Mutating a nanobody against a bacterial monooxygenase

The starting design is a 116-residue nanobody that lies across a mostly helical face of its target, a bacterial antibiotic biosynthesis monooxygenase. All structures here are computed, and every change in binding is a prediction rather than a measurement.

Target sequence: MLAVLFEVTVATPHRQRYLDLAALLRPQLDTIPGFISIKRFQSLTDSNRVLSLSWWENEHAISQWRQFEAHRMAQSEGKAQLFDGYRIHICEVVRQHEFQRSTRSEPAS

Starting nanobody: EVQLVESGGGQVETGGSLRLSCQASGSTFSIYTMAWFRQRPGKEREFVATIGPKGNYITYGSSVKGRFTISRDNAKSTVYLQMNSLKPEDTAVYYCYALSPSSESWGQGTQVTVSS

This is the structural model for those sequences.
Amino acid sequence: MLAVLFEVTVATPHRQRYLDLAALLRPQLDTIPGFISIKRFQSLTDSNRVLSLSWWENEHAISQWRQFEAHRMAQSEGKAQLFDGYRIHICEVVRQHEFQRSTRSEPAS
Amino acid sequence: EVQLVESGGGQVETGGSLRLSCQASGSTFSIYTMAWFRQRPGKEREFVATIGPKGNYITYGSSVKGRFTISRDNAKSTVYLQMNSLKPEDTAVYYCYALSPSSESWGQGTQVTVSS
């Protein structure tokens, strides 16, 4: 299982355009065998900084998506100016721990 | 290659409503993500709304959220945009857009004019 950490710095006038493109492309992710999930987070201290965290079964799936996404960005006039910069890390999970509070409704008896 | 034809544009007073339709043909409609874009006078084309192939992943542009509703009818190969509480700022040419992994298509556009 692989994580992709895509950190972008988006110029303020273009932040909404980036998010709109992401929304347009979101349904296409479901067509990529090996895609698991994606979420986006905004930096608490820099509103122009966004982290896209996605989970994948293998690198082949990641590569298919990156090629598709790059092509669409170029076609929307990749307005290279959507981003002031970005960084991508592709990470293997070394160890995982999880806690999730479930709604406790079991009888006390 | 899907062919897209918009209809339902026209002139309406501020606060009024319009419903745009986009009829698709020439390909299997149910595989496409459908979207509406608009181009306001003197502005770049901008995202309005999108809806996934199964009616899922509905998203709106911030300027129209709460006022516009996108929907689709796969049996009729049609996507709709219900526009309520229209403002003069909504005056634009509205374009239907279809996206699949292998192709994209644009409609010719329909004019919406909102008078004050």

Residues are numbered sequentially along each chain, without an antibody numbering scheme. The nanobody's CDR2 loop covers the target helix running from D20 to T31. Its T50 rests on target A23 and L24, T59 on A23 and P53 on P27, while Y57 lies against R26, P27 and D30 and hydrogen bonds to R26 and D30.

In CDR1, T33 touches target P27 and hydrogen bonds to Q28. Framework residue F47 meets target D20. In CDR3, Y97 and L99 contact target L24, P101 contacts Q28, and both L99 and E104 reach R72, the latter through a salt bridge.

Each variant makes one nanobody mutation in the parent sequence, meaning the best design so far, and is compared with it.

What does L to Y at position 99, in CDR3, do?

Result: The variant is predicted to bind far worse. Leucine fits against target L24 and R72, whereas with tyrosine the model finds no reliable pose. A rigid ring tipped with a hydroxyl may be hard to accommodate between them.

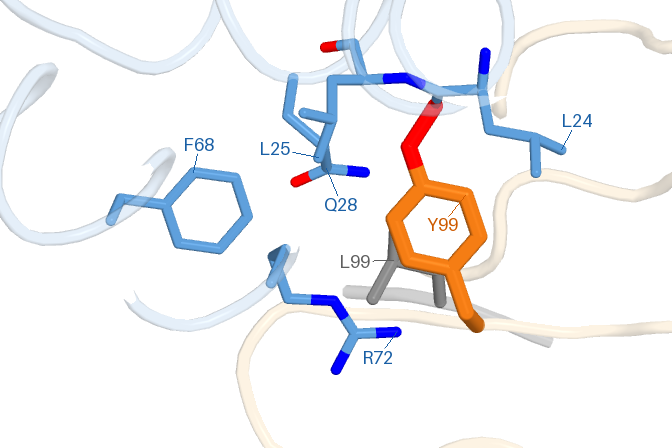
L to Y at position 99 near target L24, Q28, F68 and R72, with the old side chain gray, the new one orange and target residues blue. In every panel, a dashed line is a polar contact in that particular model; the text counts only contacts that most of the models share.

How does Y to D at position 97, also in CDR3, fare?

Result: This mutation is predicted to diminish binding greatly. Tyrosine covers target L24, and the aspartate variant cannot be placed with confidence. A short, charged side chain is probably a poor partner for that hydrophobic residue.

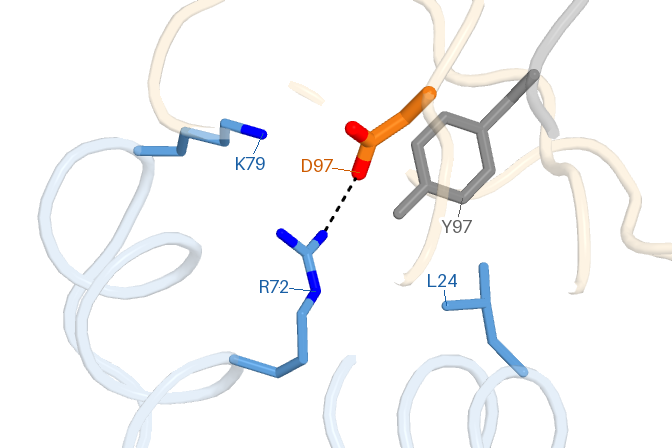
Y to D at position 97, with target L24, R72 and K79.

What follows from P to M at position 53, in CDR2?

Result: The variant is predicted to bind better and becomes the parent sequence. Proline touches only target P27; methionine keeps that contact and extends to T31. A longer, flexible side chain seems to suit this end of the helix.

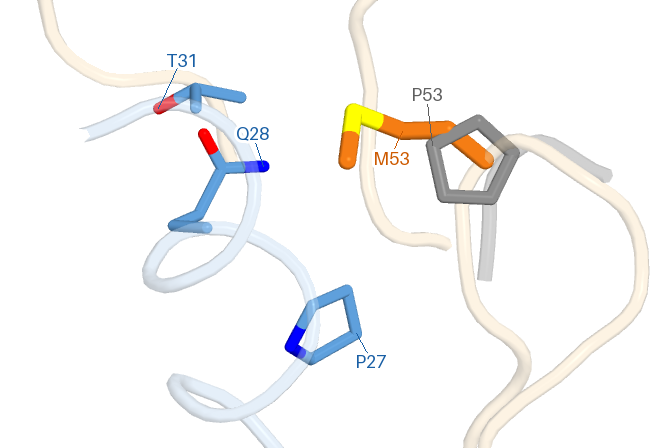
P to M at position 53, with target P27, Q28 and T31.

What about E to P at position 104, in CDR3?

Result: By the model, this variant is less likely to bind. In the current parent, glutamate only grazes target R72 and Q75, as does proline. The differences lie elsewhere: nanobody Y32 gains target Q28 and T31, T33 trades its hydrogen bond to Q28 for one to the L24 backbone, and both T33 and M53 lose P27. Proline may reshape the loop and shift the fit, besides removing a negative charge near R72.

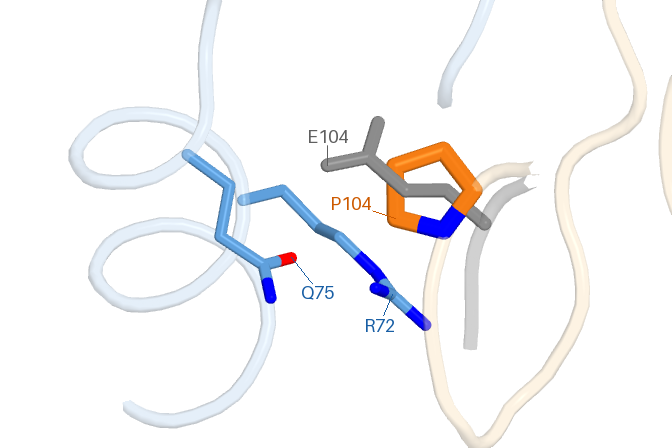
E to P at position 104, with target R72 and Q75.

How does the design respond to G to R at position 52, in CDR2?

Result: Predicted binding falls sharply. Glycine sits just at the edge of target P27, and with arginine no dependable pose emerges. There may be too little room for a long side chain, or the loop may need glycine's flexibility.

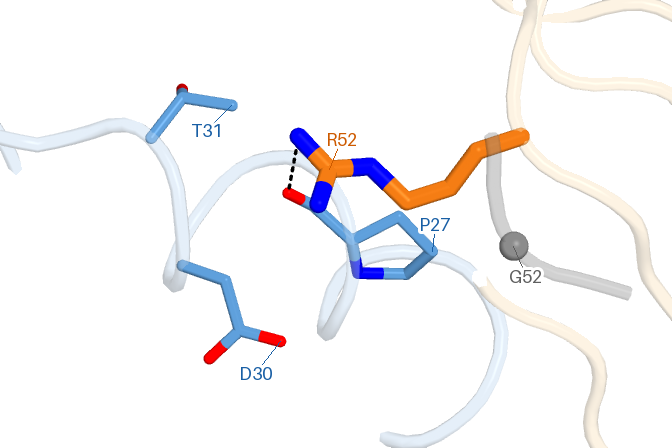
G to R at position 52, with target P27, D30 and T31.

What happens with T to W at position 50, in CDR2?

Result: The model makes this variant much less likely to bind. Threonine lies against target A23 and L24, while tryptophan leaves the complex without a convincing arrangement. The large double ring probably crowds the helix.

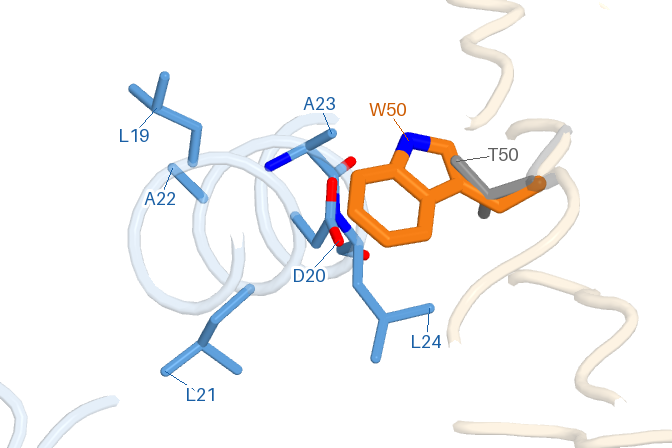
T to W at position 50, with the variant laid onto the earlier design's pose beside target residues L19 to L24.

What is the effect of S to A at position 103, in CDR3?

Result: Predicted binding stays about level, and the parent sequence is kept. Serine only brushes target R72, and alanine makes no consistent contact. The hydroxyl appears to contribute little.

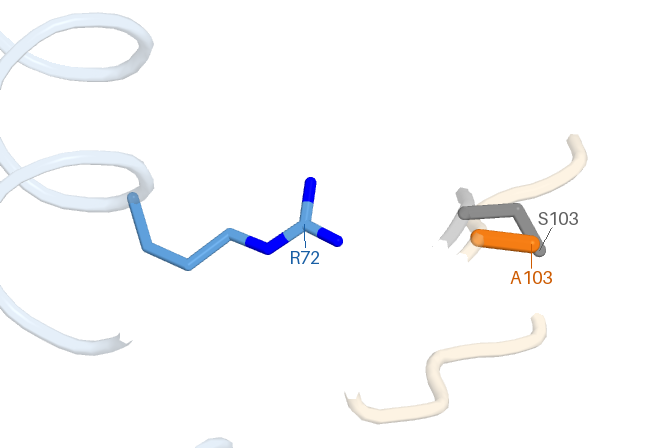
S to A at position 103, with target R72.

Where does T to I at position 33, in CDR1, lead?

Result: It is predicted to diminish binding severely. Threonine touches target P27 and hydrogen bonds to Q28; the isoleucine variant has no trustworthy pose. Isoleucine is similarly branched but larger and without a hydroxyl, so either crowding or the missing polar group could be responsible.

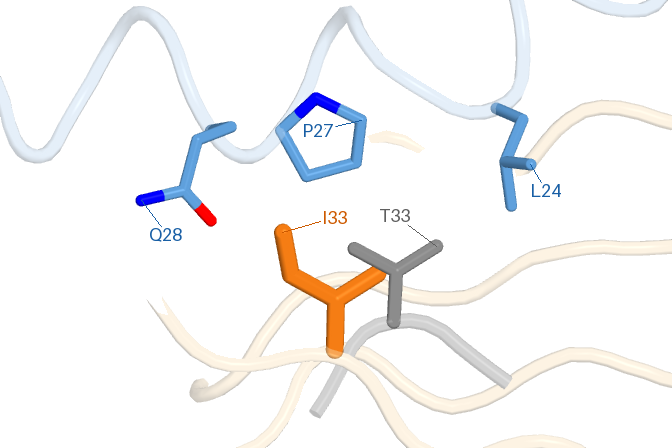
T to I at position 33, with target L24, P27 and Q28.

How does L to F at position 99 compare?

Result: The variant is predicted to bind worse. Where leucine meets target L24 and R72, phenylalanine meets L24, L25, Q28 and F68, and its backbone hydrogen bonds to Q28. Yet its contact with R72 disappears, and nanobody M53 loses target T31. Touching more residues need not mean a better fit, and the ring may displace its neighbours.

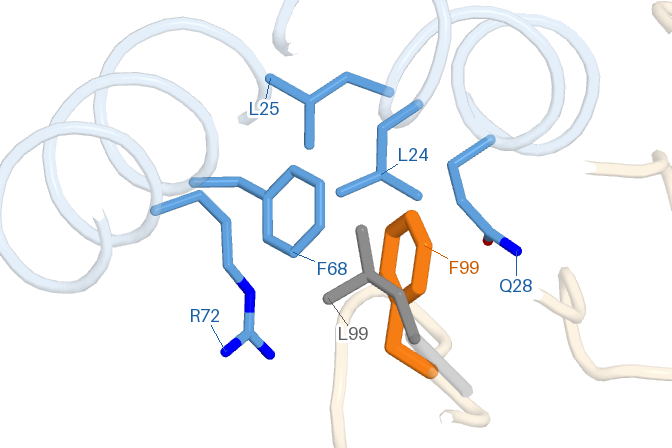
L to F at position 99, with target L24, L25, Q28, F68 and R72.

What comes of A to L at position 35, at the end of CDR1?

Result: A much weaker interaction is predicted. Alanine is only just within reach of target L24, and with leucine the model cannot settle on a pose. What looks like spare room may be too tight for a larger side chain.

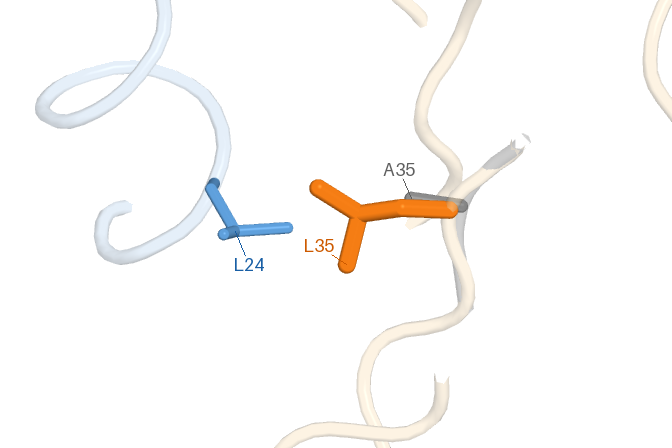
A to L at position 35, with the variant laid onto the earlier design's pose beside target L24.

What does Y to T at position 57, in CDR2, change?

Result: This variant is predicted to bind much worse. Threonine retains contact with target P27 and a hydrogen bond to D30, but loses tyrosine's packing against R26 and D30 and its hydrogen bond to R26. The interface also shifts: nanobody T50 moves from target A23 and L24 to P27, M53 loses P27, and F37 and F47 pick up L24 and A23, respectively. The long aromatic side chain probably helps hold CDR2 in register.

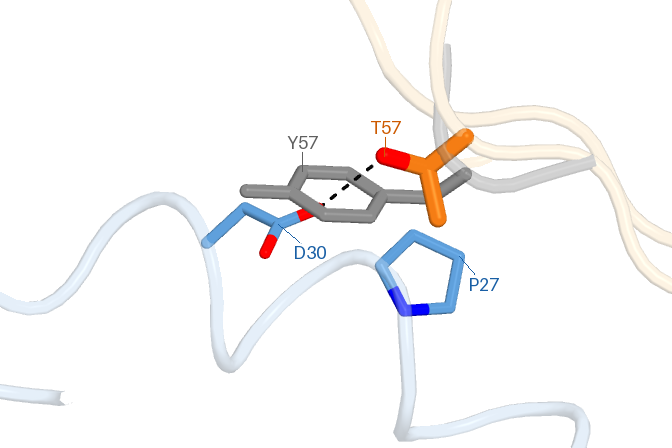
Y to T at position 57, with the old binder laid onto the new pose beside target P27 and D30.

How does Y to R at position 97 turn out?

Result: By the model, binding becomes far less likely. Tyrosine's contact with target L24 gives way to a complex with no reliable pose. As with aspartate, a charged group seems a poor substitute for the ring.

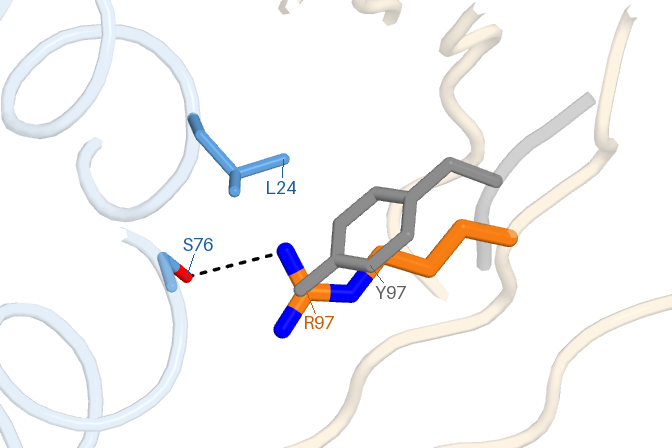
Y to R at position 97, with target L24 and S76.

What does T to V at position 50 bring?

Result: The mutation is predicted to boost binding and is carried into the parent sequence. Valine contacts target A23 and L24 just as threonine does, while nanobody F37 gains L24 and L99 leaves it. Swapping a hydroxyl for a methyl group plausibly suits this nonpolar patch, without the bulk of tryptophan.

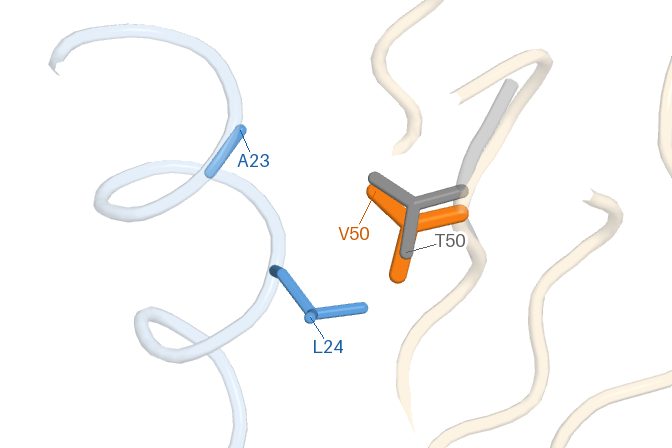
T to V at position 50, with target A23 and L24.

What happens with L to W at position 99?

Result: Binding is predicted to drop steeply. In the new parent, leucine rests against target Q28 and F68, with a hydrogen bond from its own backbone to Q28. Tryptophan yields no credible pose, adding to the evidence that rings fit poorly here.

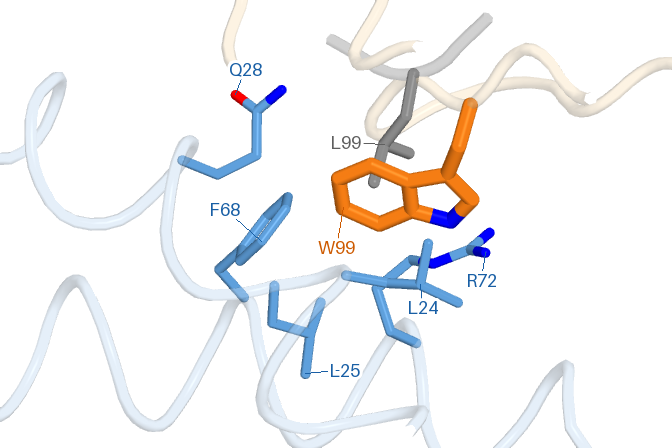
L to W at position 99, with target L24, L25, Q28, F68 and R72.

What does Y to R at position 97 do now that the parent carries V50?

Result: The variant is predicted to bind worse, though the setback is smaller than before. Arginine gives up tyrosine's contact with target L24 and hydrogen bonds to S76. Nanobody L99 returns to L24, and the backbones of S100 and S103 hydrogen bond to target R72. These additions apparently do not make up for the ring.

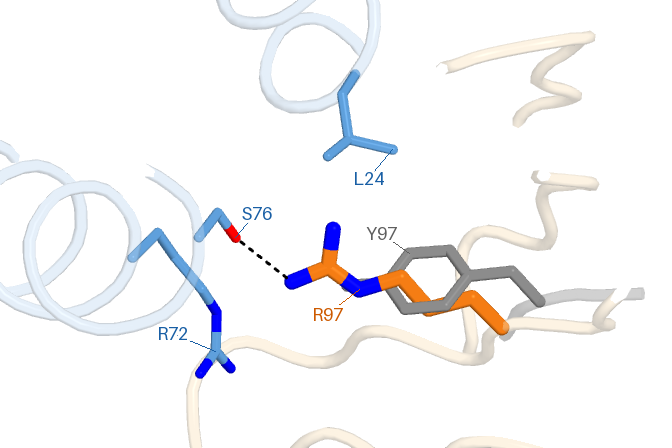
Y to R at position 97, with target L24, R72 and S76.

How does L to D at position 99 fare?

Result: The model rates it much less likely to bind. Leucine lies against target Q28 and F68, but the aspartate variant's placement is uncertain. Burying a charge there is probably costly. Together with the aromatic variants, this suggests that the site needs both a nonpolar side chain and the right shape.

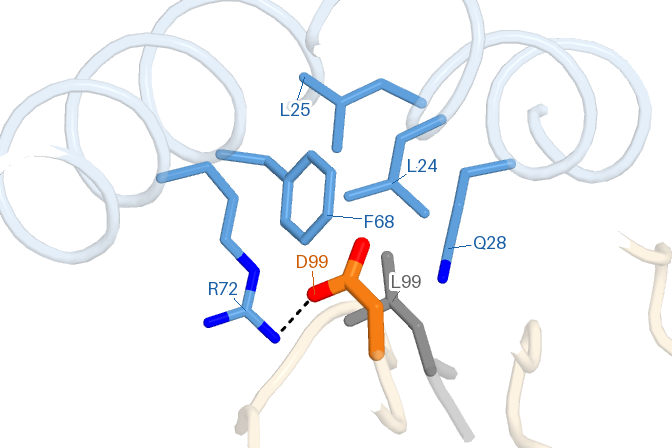
L to D at position 99, with target L24, L25, Q28, F68 and R72.

What follows from P to M at position 101, in CDR3?

Result: This variant is predicted to bind better, and it becomes the parent sequence. Proline only skims target Q28, T31 and F68. Methionine settles against Q28, I32 and F68, and its backbone hydrogen bonds to Q28, although nanobody M53 loses target T31. The gain may come from reaching a hydrophobic patch and from freeing a backbone NH, which proline lacks.

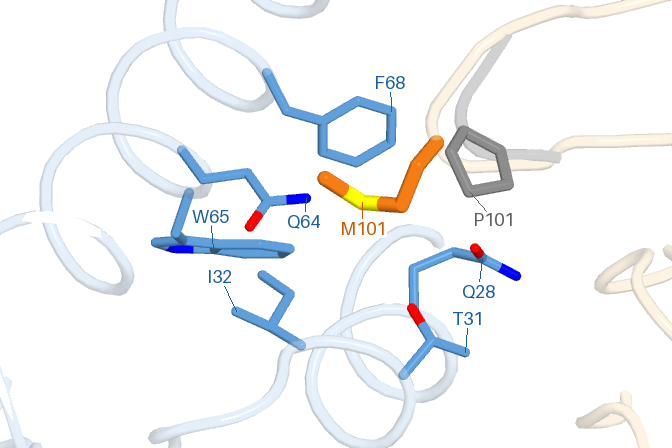
P to M at position 101, with target Q28, T31, I32, Q64, W65 and F68.

What is the effect of M to Q at position 53?

Result: The two are about equally likely to bind, by the model, so methionine stays. Both touch target P27, and glutamine adds a hydrogen bond to its backbone. The cost of drawing a polar group out of water may offset that bond. Length and flexibility seem to matter more here than polarity.

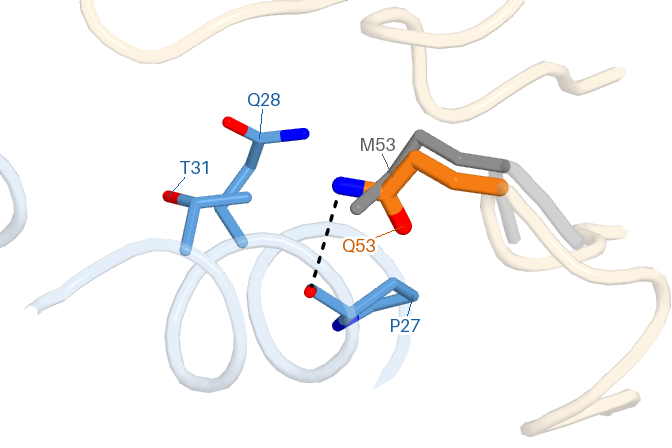
M to Q at position 53, with target P27, Q28 and T31.

What about Y to E at position 32, in CDR1?

Result: Predicted binding is essentially unchanged, and tyrosine is retained. Either side chain makes only glancing contact with target Q28, which may explain why such different chemistry is tolerated.

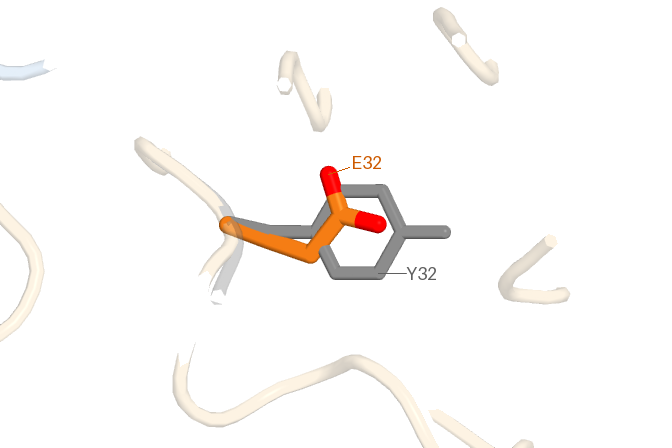
Y to E at position 32, with no target residue close enough to be drawn.

The best design overall carries P to M at position 53, T to V at position 50 and P to M at position 101. It is predicted to bind far better than the starting design, and its interface is modelled with confidence.

Final nanobody: EVQLVESGGGQVETGGSLRLSCQASGSTFSIYTMAWFRQRPGKEREFVAVIGMKGNYITYGSSVKGRFTISRDNAKSTVYLQMNSLKPEDTAVYYCYALSMSSESWGQGTQVTVSS

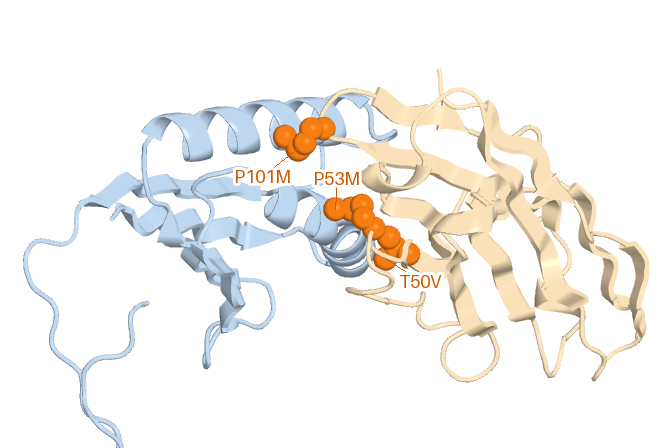
The final complex, with the target pale blue, the nanobody pale orange and the side chains that differ from the start as orange spheres.

For this target, the predictions favor close nonpolar cover of its A23 and L24, supplied by a compact valine at nanobody position 50 and the rings of F37 and Y97. They favor Y57 against target R26, P27 and D30, and a long, flexible methionine or glutamine at position 53 over P27. Target Q28 is a hub for hydrogen bonds, from nanobody T33 and the backbones of I31, L99 and M101. In CDR3, leucine at 99 and methionine at 101 suit the surface around target F68, while Y97 hydrogen bonds to target R72 and E104 forms a salt bridge with it.

The predictions argue against bulk at nanobody positions 35, 50 and 52, isoleucine at 33, a short side chain at 57, charge at 97, rings or aspartate at 99, and proline at 104. Positions 32 and 103 tolerate the mutations tried. Overall, the model prefers side chains that match the available space and leave the polar contacts along the helix intact.